# Antibody substitutions against a RelE/ParE family toxin

The antibody covered a surface with two parts: a helical face rich in hydrophobic side chains, and neighbouring strands bearing charged and polar ones. This surface belonged to a type II toxin-antitoxin system RelE/ParE family toxin from Gammaproteobacteria. All structures and binding outcomes described here were computed, not measured.

Target sequence: MNKRRIVFSPRASERLAQIATFLSEQGLSNAFIINYLQQFERWLNQVLIEFPDSGIPMPEFGAEIRKVCYKKYSFVYRVTASQIEILTVYRENLP

Starting antibody Fv: VH: EVQLVESGGGLVKPGGSLKLSCAVSGFDFDDYLMSWIRQTPENRLEWVASIDGDVDRKYYPDSVKGRFTISRDNAKNTLFLQMSSLGSEDTAMYYCARSDNNGVFISFFSAFEYWGPGTSVTVSS VL: DVQMTQSTSSLSASLGDRVTISCRASQDVVFFLNWYQQKPGGTVKLLIYYADFLQSGVPSRFSGRGSGTDFSLTITNLEREDIATYFCQQSKQLPRTFGGGTKLEIK

Predicted starting complex, target first:
Amino acid sequence: MNKRRIVFSPRASERLAQIATFLSEQGLSNAFIINYLQQFERWLNQVLIEFPDSGIPMPEFGAEIRKVCYKKYSFVYRVTASQIEILTVYRENLP
Amino acid sequence: EVQLVESGGGLVKPGGSLKLSCAVSGFDFDDYLMSWIRQTPENRLEWVASIDGDVDRKYYPDSVKGRFTISRDNAKNTLFLQMSSLGSEDTAMYYCARSDNNGVFISFFSAFEYWGPGTSVTVSS
Amino acid sequence: DVQMTQSTSSLSASLGDRVTISCRASQDVVFFLNWYQQKPGGTVKLLIYYADFLQSGVPSRFSGRGSGTDFSLTITNLEREDIATYFCQQSKQLPRTFGGGTKLEIK
């Protein structure tokens, strides 16, 4: 009996790398940045594995596309039988 | 306990085709992104293909795109690489590898944690 | 594409020495930089991931450092089993790319 798992698309992963670049340019350590990004994954697991339909529908992107927000970042995702795929990540108040 | 064993290598003529296999055990295969990496006769390592777990997403560098197809059979715990239009530049030791984020977060950024012993492919007339 | 350069292709050292192997990326890879060991006989093993995290089962005399474009692998108290070729590899973006390797020999 397999639970769904969170996976990050290449685009979402590139967005996370851009966040890591930004934090690194602020002089933050590798360990701090990894922990910061891990908080996103832990939170997504806590919310979306249990409540995959809790996000705001995003019908302009597709019928099964939803959005959740955490720490000013929006996570656009879709749900399949075995996965919750994070499609992209963006900052609510910045480009 | 993690085991990856490649097979199917051999001698093939230019323009020919070959299908490699990698039998895996000791882990839940469909949870992991799997990859092929090759080592040329000059000892250079080149990433060749990756495939996502149960989402059948496939990734290739330009050097093999359109000629190579990565696939997996999760029921048989087997990873495959179908190669066609082979040339001398494809002569290499081919490794199967499991990508693992080591429990940190994202499989996309993962290192190649476990490697098989490799199978040799030689393209020669 | 991100090019990975290991400027030293071969390096000789004595048992007990401290050895440092360098790796440079052509673009910023943040900390998404891994190190592998390939011993004679062809076995490949992950040593360091994300620039400075030690893989389970790897001796603590191995360590990594760096961020951005400049990275290094350090081996202290060099042992005979450390005879190998060492490769860096970036996992920040596709295509995944490797350095050309640094062969370590014991005098």
């Amino acid at each position: 009996m397999n639970k769904r798992r969170i996976v990050f698309s290449p685009r979402a992963s590139e967005r996370l790398a851009q966040i890591a670049t930004f934090l690194s340019e602020q002089g933050l350590s590798n360990a701090f940045i990894i922990n910061y990004l891990q908080q996103f994954e832990r939170w997504l697991n806590q919310v979306l594995i249990e409540f995959p339909d809790s996000g705001i529908p995003m019908p302009e992107f597709g019928a099964e596309i939803r959005k959740v927000c955490y720490k000013k970042y929006s996570f656009v995702y879709r749900v399949t039988a075995s996965q919750i795929e994070i499609l992209t990540v963006y900052r609510e108040n910045l480009p | 306990e993690v085991q990856l064993v490649e097979s199917g290598g051999g001698l093939v003529k230019p323009g020919g085709s070959l299908k490699l296999s990698c039998a895996v055990s000791g882990f839940d295969f469909d949870d992991y992104l799997m990859s092929w990496i090759r080592q040329t006769p000059e000892n250079r390592l080149e990433w060749v293909a990756s495939i996502d777990g149960d989402v059948d997403r496939k990734y290739y560098p330009d050097s093999v795109k359109g000629r190579f197809t990565i696939s997996r059979d999760n029921a048989k715990n087997t990873l495959f690489l179908q190669m066609s239009s082979l040339g001398s530049e494809d002569t290499a030791m081919y490794y199967c590898a499991r990508s693992d984020n080591n429990g940190v977060f994202i499989s996309f950024f993962s290192a190649f944690e476990y490697w098989g012993p490799g199978t040799s492919v030689t393209v020669s007339s | 594409d991100v090019q990975m350069t290991q400027s030293t292709s071969s390096l000789s050292a004595s048992l007990g020495d401290r050895v440092t192997i360098s790796c440079r990326a052509s673009q910023d890879v943040v900390f998404f930089l891994n190190w592998y060991q390939q011993k004679p006989g062809g076995t490949v093993k992950l040593l360091i991931y994300y620039a400075d995290f030690l893989q389970s089962g790897v001796p603590s005399r191995f360590s990594g450092r760096g961020s951005g474009t400049d990275f290094s692998l350090t081996i202290t108290n060099l042992e005979r089993e450390d005879i190998a070729t060492y490769f860096c590899q970036q996992s920040k973006q596709l295509p995944r790319t490797f350095g050309g390797g640094t062969k370590l020999e014991i005098k």

Residues were numbered sequentially along each chain, not by an antibody scheme. At the start, heavy-chain CDR-H2 lay against target P10, Q83 and E85, while CDR-H3 set hydrophobic side chains against target F8, L16 and L37. The light-chain loops covered the helices around target A17, A20 and I34.

## 1. Heavy-chain I106T

With heavy-chain I106T, the design ranked about the same as the start, which remained the running best. Isoleucine had rested against target F8 and L16, whereas the smaller, more polar threonine only grazed I6, F8 and E41. The isoleucine's packing therefore seemed dispensable.

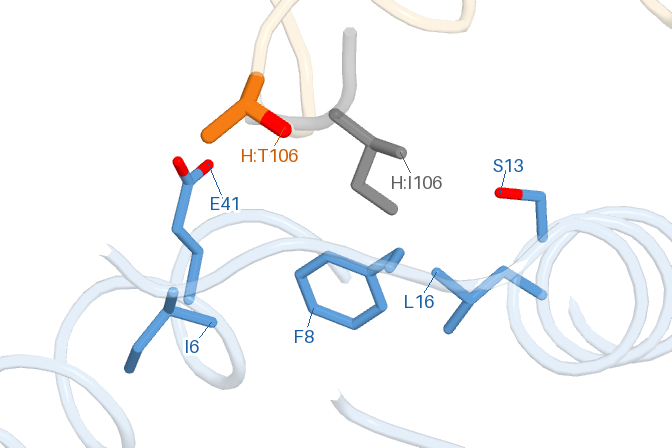
Heavy-chain I106T near target F8, L16 and E41, with the old side chain gray, the new one orange and target residues blue. Only one of the repeated predictions is pictured each time, with dashes for its possible hydrogen bonds; a bond that most other predictions lack is treated as absent in the text.

## 2. Heavy-chain R57Y

The heavy-chain R57Y variant was predicted to bind better and became the running best. Arginine had formed a salt bridge with target E85 but sat near the like charge of target R78. Tyrosine hydrogen-bonded to E85 and laid its ring along target V7, F8, S9 and P10. It probably helped by adding packing and removing repulsion while keeping a polar link.

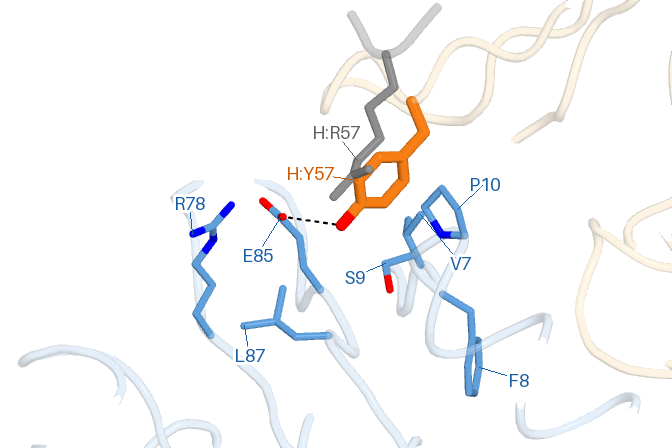
Heavy-chain R57Y with target V7 through P10, R78 and E85.

## 3. Heavy-chain G53R, V104P, F109H; light-chain K92R

This step combined heavy-chain G53R, V104P and F109H with light-chain K92R. It ranked higher, and all four were carried forward.

Heavy-chain R53 leaned on target R5 despite their shared charge, and the proline exchanged a backbone hydrogen bond to target Q38 for packing against I34 and L37. The histidine gave up target L16 but hydrogen-bonded to the backbone of S13. Light-chain R92 traded a hydrogen bond to target T21 for a salt bridge with E14. The new polar pairings or a stiffer loop may have helped, but no substitution was isolated.

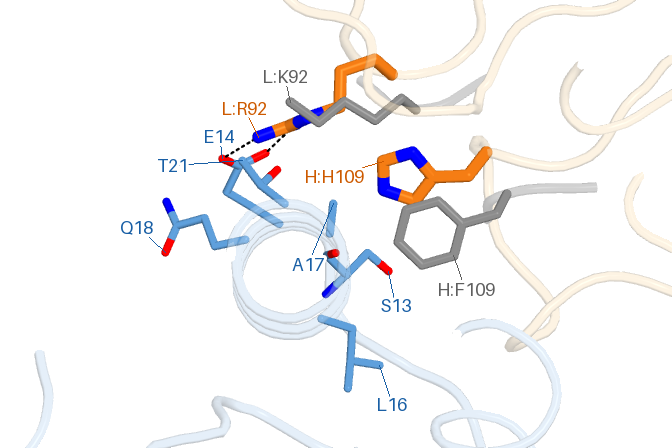
Heavy-chain F109H and light-chain K92R with target S13, E14, A17 and T21.

## 4. Heavy-chain S107V

Heavy-chain S107V ranked lower and was dropped. Serine had brushed target S13, and valine found no lasting partner. Nearby, heavy-chain G103 lost its backbone hydrogen bond to target Q38, and heavy-chain P104 left target L37, suggesting that the branched side chain disturbed the loop.

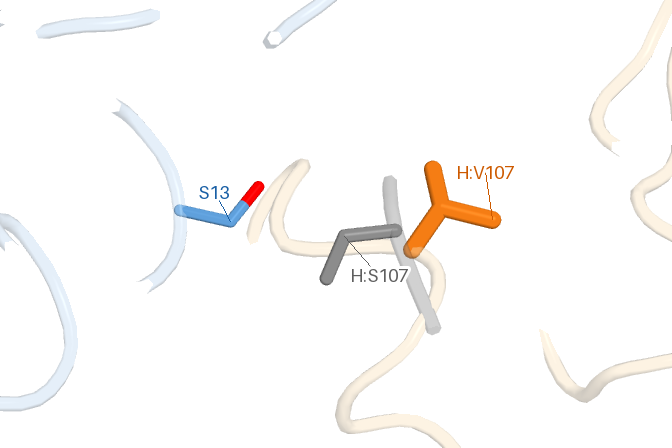
Heavy-chain S107V beside target S13.

## 5. Heavy-chain D30Y, R53W, F105Y

The design carrying heavy-chain D30Y, R53W and F105Y was expected to be a much weaker binder and was set aside. Heavy-chain position 30 remained at the fringe of target R5, and the tryptophan covered R5 and V7. Heavy-chain F105 had contacted target F8, S13 and L16, but tyrosine kept only F8 and shifted to E41. Its hydroxyl may have suited that largely hydrophobic site poorly, though the other substitutions could have contributed.

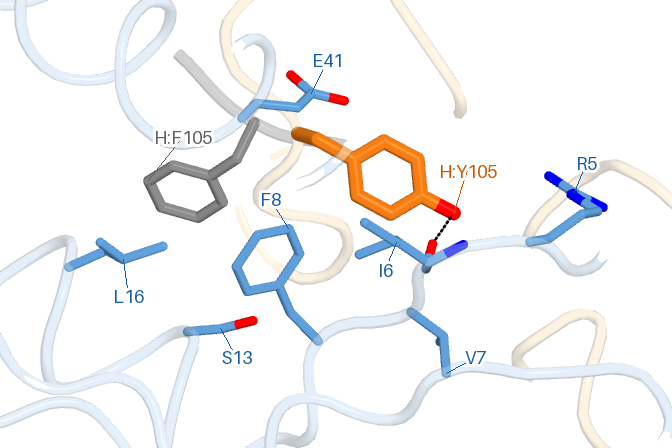
Heavy-chain F105Y with target F8, S13, L16 and E41.

## 6. Heavy-chain Y57M; light-chain F31M, F53H, R92N

Together, heavy-chain Y57M and light-chain F31M, F53H and R92N ranked far lower, leaving the running best unchanged. Heavy-chain M57 lost the tyrosine's broad packing and its hydrogen bond to target E85. Light-chain N92 gave up the salt bridge to target E14, and light-chain H53 lost target I34, while light-chain M31 kept its predecessor's partners. The losses at separate sites probably added up.

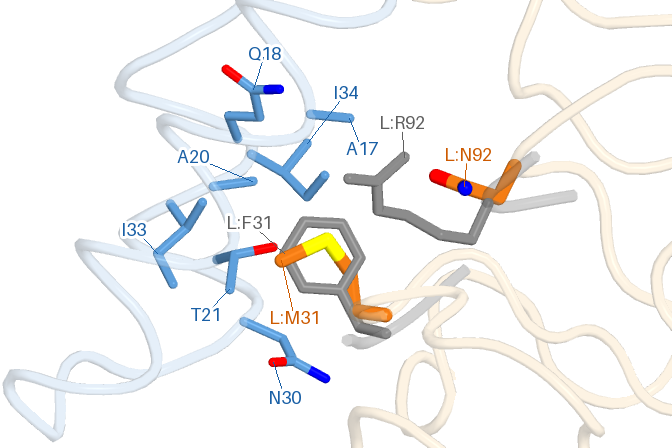
Light-chain F31M and R92N with target A17, A20, N30, I33 and I34.

## 7. Heavy-chain D30Y, F105E

With heavy-chain D30Y and F105E, the antibody was predicted to bind worse, and neither was kept. The tyrosine again hardly reached target R5. Glutamate abandoned the phenylalanine's contacts with target F8, S13 and L16 and settled beside E41. Despite a backbone hydrogen bond there, replacing hydrophobic packing with two adjacent negative charges was a plausible cost.

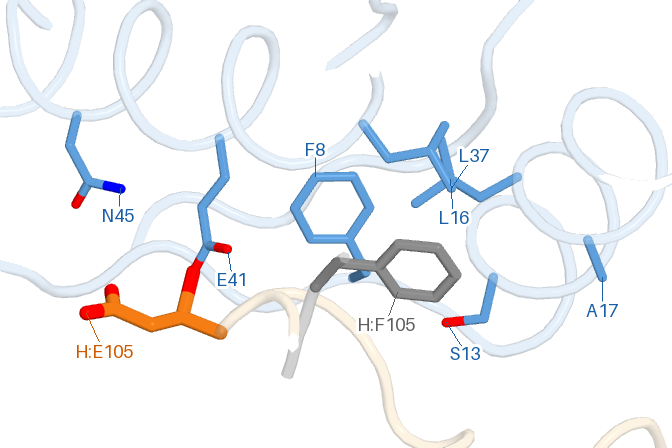
Heavy-chain F105E with target F8, L16 and E41.

## 8. Heavy-chain F108Y

The heavy-chain F108Y variant was predicted to bind about as well as the running best and was not adopted. The ring's contact moved from target S13 to P10. The added hydroxyl made no hydrogen bond to the target, so this looked like an even exchange.

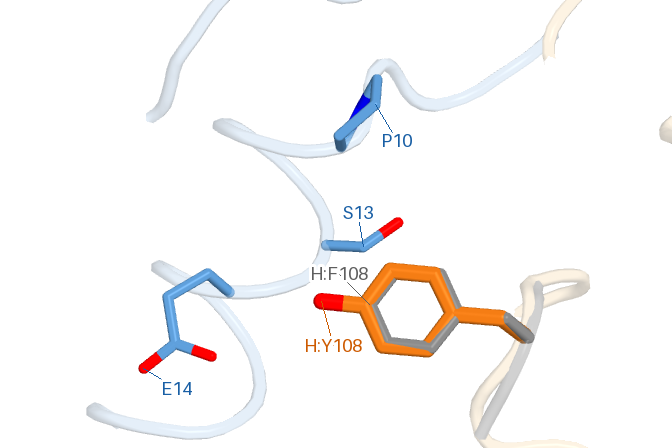
Heavy-chain F108Y with target P10, S13 and E14.

## 9. Heavy-chain P104H, F108N

Pairing heavy-chain P104H with F108N gave a design that ranked lower and was discarded. Histidine hydrogen-bonded to target E41 in place of proline's packing against I34 and L37, while asparagine stayed on S13. The backbone hydrogen bonds from heavy-chain N102 and G103 to target Q38 also disappeared. The new contacts apparently did not repay the rearrangement.

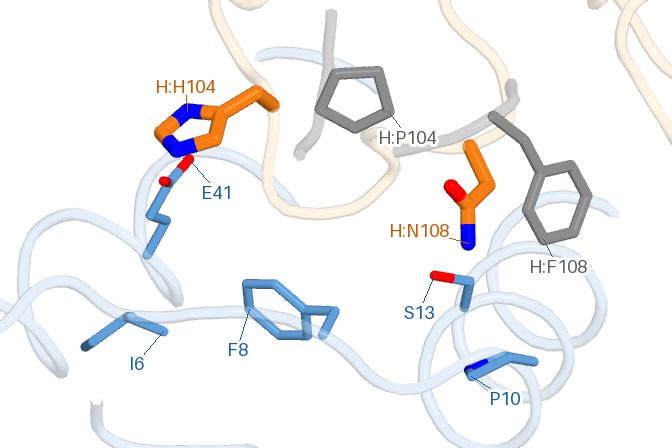
Heavy-chain P104H and F108N with target F8, S13 and E41, the old binder overlaid on the new pose.

## 10. Light-chain V30Y, F32Y, Y50D, A51T

The variant with light-chain V30Y, F32Y, Y50D and A51T was predicted to bind far worse and was not kept. The original residues had covered target A17, A20, T21 and I34 and skimmed N30. The variant could not be placed reliably on the target, so no new contacts were available to explain the result.

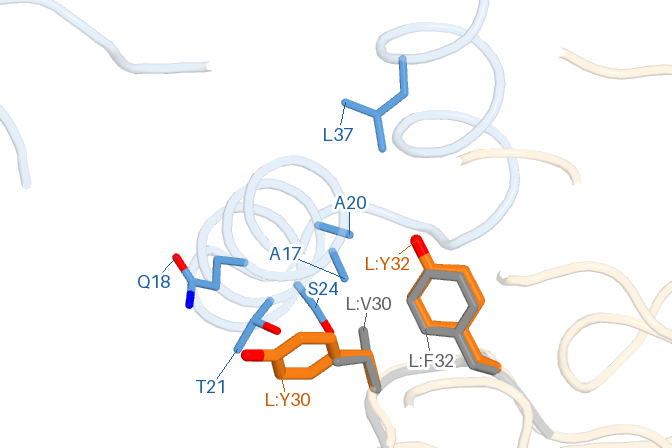
Light-chain V30Y and F32Y near target A17, A20 and T21, the variant overlaid on the earlier pose.

## 11. Light-chain F31I

Light-chain F31I gave what was expected to be a weaker binder, so the running best stood. Isoleucine retained target N30, I33 and I34 but no longer reached A20, and heavy-chain F105 lost target S13. The ring's longer reach may have mattered in this version of the interface.

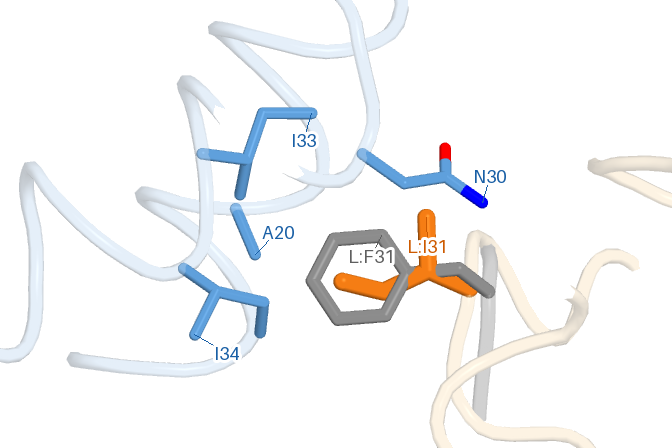
Light-chain F31I with target A20, N30, I33 and I34.

## 12. Heavy-chain F105L, I106L; light-chain F31I

Heavy-chain F105L and I106L, joined by light-chain F31I, ranked higher and formed the new running best.

Heavy-chain L105 left target S13, kept F8 and L16, and added L37, F40 and E41, with a backbone hydrogen bond to E41. Heavy-chain L106 settled against target I34 and Q38, whereas isoleucine had by then only skimmed F8 and E41. Light-chain I31 again missed target A20. Because that substitution had ranked lower alone, the gain probably came from the leucine pair, whose shapes may have fitted the hydrophobic patch more closely.

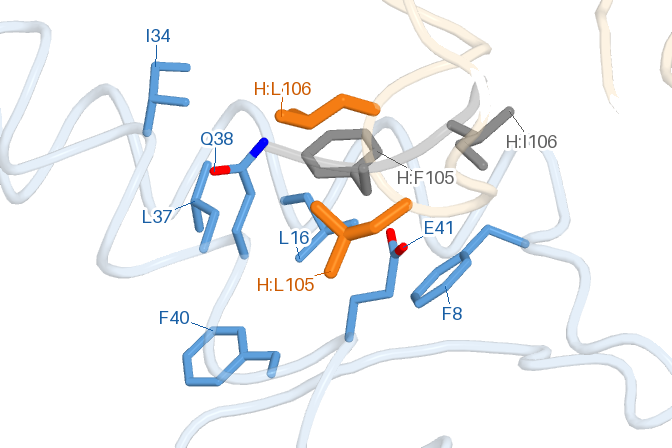
Heavy-chain F105L and I106L with target F8, L16, I34, L37, F40 and E41.

## 13. Light-chain I31P

Light-chain I31P ranked about level with the running best, and isoleucine stayed. Proline held target N30 but released I33 and I34, and light-chain V30 came away from target A20 and T21. The contacts did not explain why these losses were tolerated when step 11's smaller ones were not.

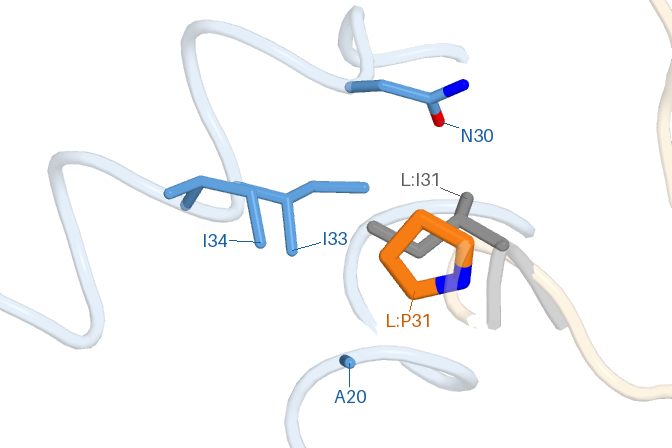
Light-chain I31P with target A20, N30, I33 and I34.

## 14. Heavy-chain P104W, H109S; light-chain F53S, R92Y

With heavy-chain P104W and H109S plus light-chain F53S and R92Y, the design was predicted to bind much worse and was dropped. Tryptophan kept target F8 and E41 but lost I6. Neither serine held a stable contact, which removed the histidine's hydrogen bond to target S13 and the phenylalanine's cover of N30, A31 and I34. Tyrosine replaced the salt bridge to target E14 with a hydrogen bond to T21. The serines were probably too short, though their share of the loss was not isolated.

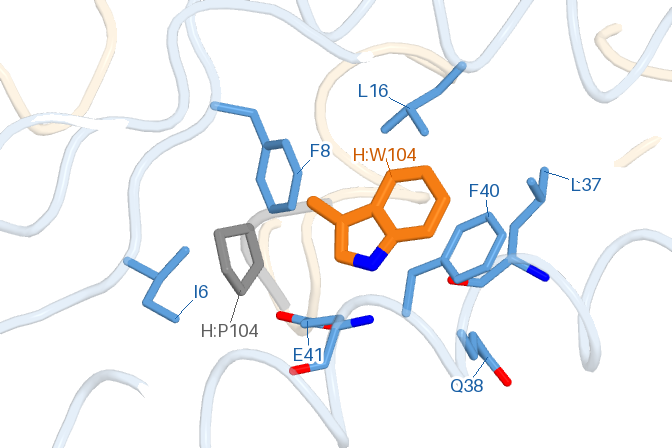
Heavy-chain P104W with target I6, F8 and E41.

## 15. Heavy-chain F108L; light-chain V30T

The design with heavy-chain F108L and light-chain V30T was expected to be a stronger binder and became the running best. Leucine kept target S13 and let go of P10. Threonine, similar to valine in shape, preserved the packing against target A20 and T21 and added a hydrogen bond to T21. Elsewhere, heavy-chain D56 gained one to target Q83. These polar links may explain the gain, but neither substitution was tested alone.

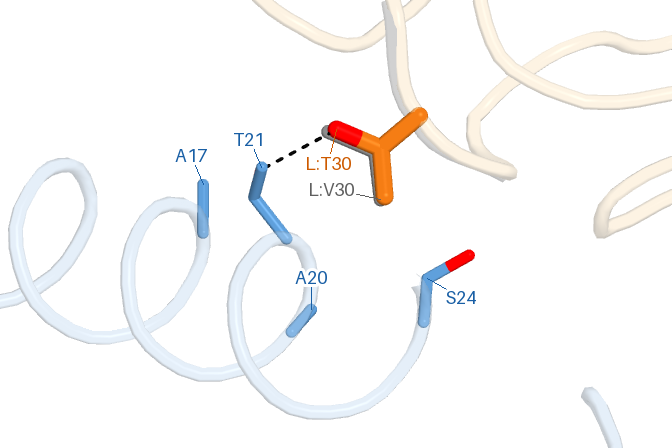
Light-chain V30T with target A17, A20, T21 and S24.

## 16. Heavy-chain Y57R, Y59F, L108N, H109Y

This step introduced heavy-chain Y57R, Y59F, L108N and H109Y. It ranked lower, and none was retained. Arginine kept only target V7 among the tyrosine's partners, and phenylalanine lost target P10. The asparagine and the new tyrosine both hydrogen-bonded to target S13, apparently without compensating. The result agreed with step 2's preference for tyrosine at heavy-chain position 57.

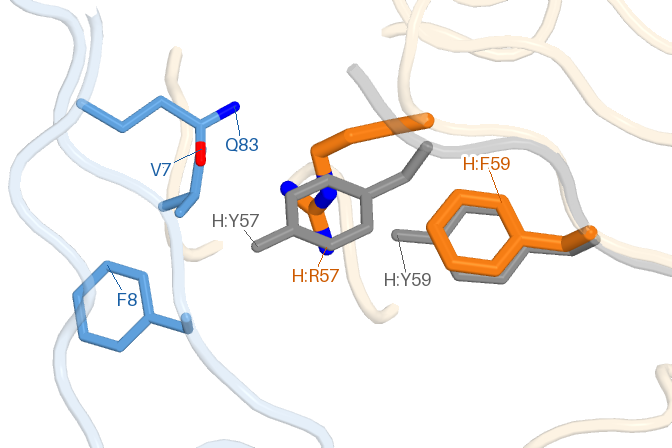
Heavy-chain Y57R and Y59F with target V7, F8 and Q83, the old binder overlaid on the new pose.

## 17. Heavy-chain L105V; light-chain F32Q, F53I

Combining heavy-chain L105V with light-chain F32Q and F53I gave a design expected to be a far weaker binder, and it was set aside. Valine lost target L37, F40 and the backbone hydrogen bond to E41. Glutamine only brushed target A17 and A20, where the ring had rested, while isoleucine kept N30, A31 and I34. Poorer hydrophobic coverage of both helices was the likely cause.

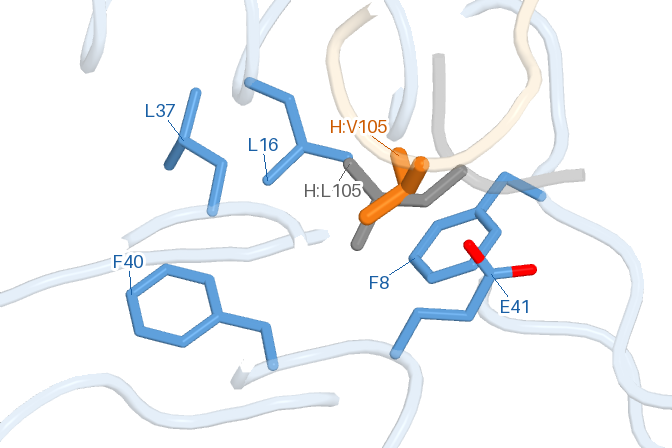
Heavy-chain L105V with target F8, L16, L37, F40 and E41.

## 18. Heavy-chain R53S, G103P; light-chain T30I

Heavy-chain R53S and G103P with light-chain T30I ranked far lower and were not kept. Serine lost the arginine's packing against target R5 and its hydrogen bond to the I6 backbone. Isoleucine could not hydrogen-bond to target T21 and also lost A20. Proline met target Q38, but neighbouring loop residues lost target F8 and I34. Both the missing hydrogen bonds and a constrained loop may have contributed.

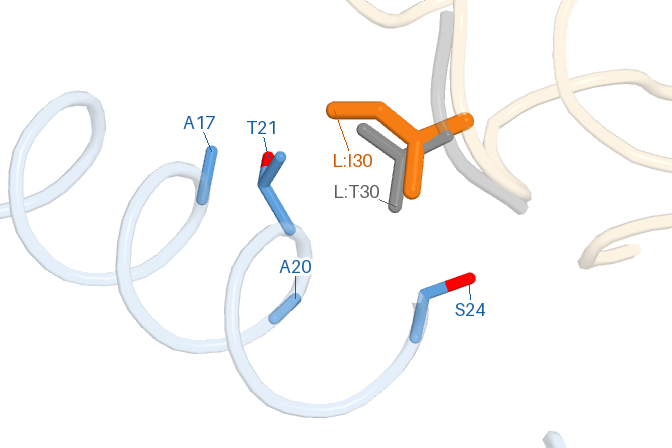
Light-chain T30I with target A20, T21 and S24.

## The final design and what the target wanted

The overall best design came from step 15 and was predicted to bind far better than the start. It carried heavy-chain G53R, R57Y, V104P, F105L, I106L, F108L and F109H, with light-chain V30T, F31I and K92R.

Final sequence: VH: EVQLVESGGGLVKPGGSLKLSCAVSGFDFDDYLMSWIRQTPENRLEWVASIDRDVDYKYYPDSVKGRFTISRDNAKNTLFLQMSSLGSEDTAMYYCARSDNNGPLLSLHSAFEYWGPGTSVTVSS VL: DVQMTQSTSSLSASLGDRVTISCRASQDVTIFLNWYQQKPGGTVKLLIYYADFLQSGVPSRFSGRGSGTDFSLTITNLEREDIATYFCQQSRQLPRTFGGGTKLEIK

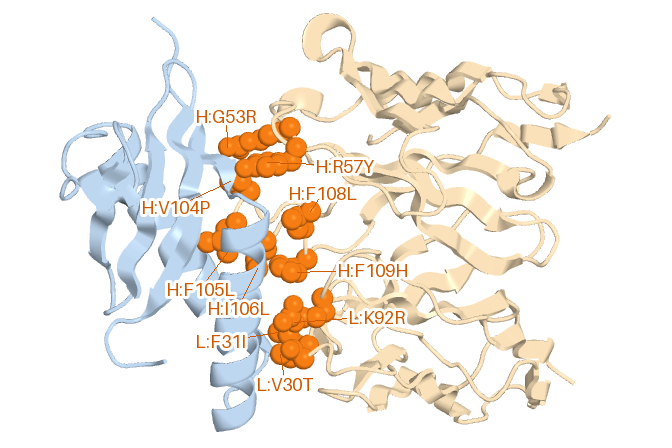
The final complex, with the target pale blue, the binder pale orange and side chains that differ from the start as orange spheres.

On the helical face, the predictions favored leucine at heavy-chain 105, reaching target F8, L16, L37 and F40, flanked by heavy-chain P104 and L106. Designs with tyrosine, glutamate or valine at 105 ranked lower, though always alongside other substitutions. The favored designs also kept light-chain F32 over target A17 and A20, and light-chain Y50 and F53 over target I34.

Along the strands, the clearest preference was for tyrosine at heavy-chain 57, packing beside target V7 and P10 and hydrogen-bonding to E85. Other polar pairings had support only from combined substitutions: heavy-chain R53 and H109 with the backbones of target I6 and S13, light-chain T30 with target T21, and light-chain R92 with target E14.

The predictions argued against valine at heavy-chain 107, a negative charge beside target E41, and combinations that replaced well-seated rings with small or polar side chains. Overall, they favored a closely fitted aliphatic centre bordered by aromatic rings and specific polar partners.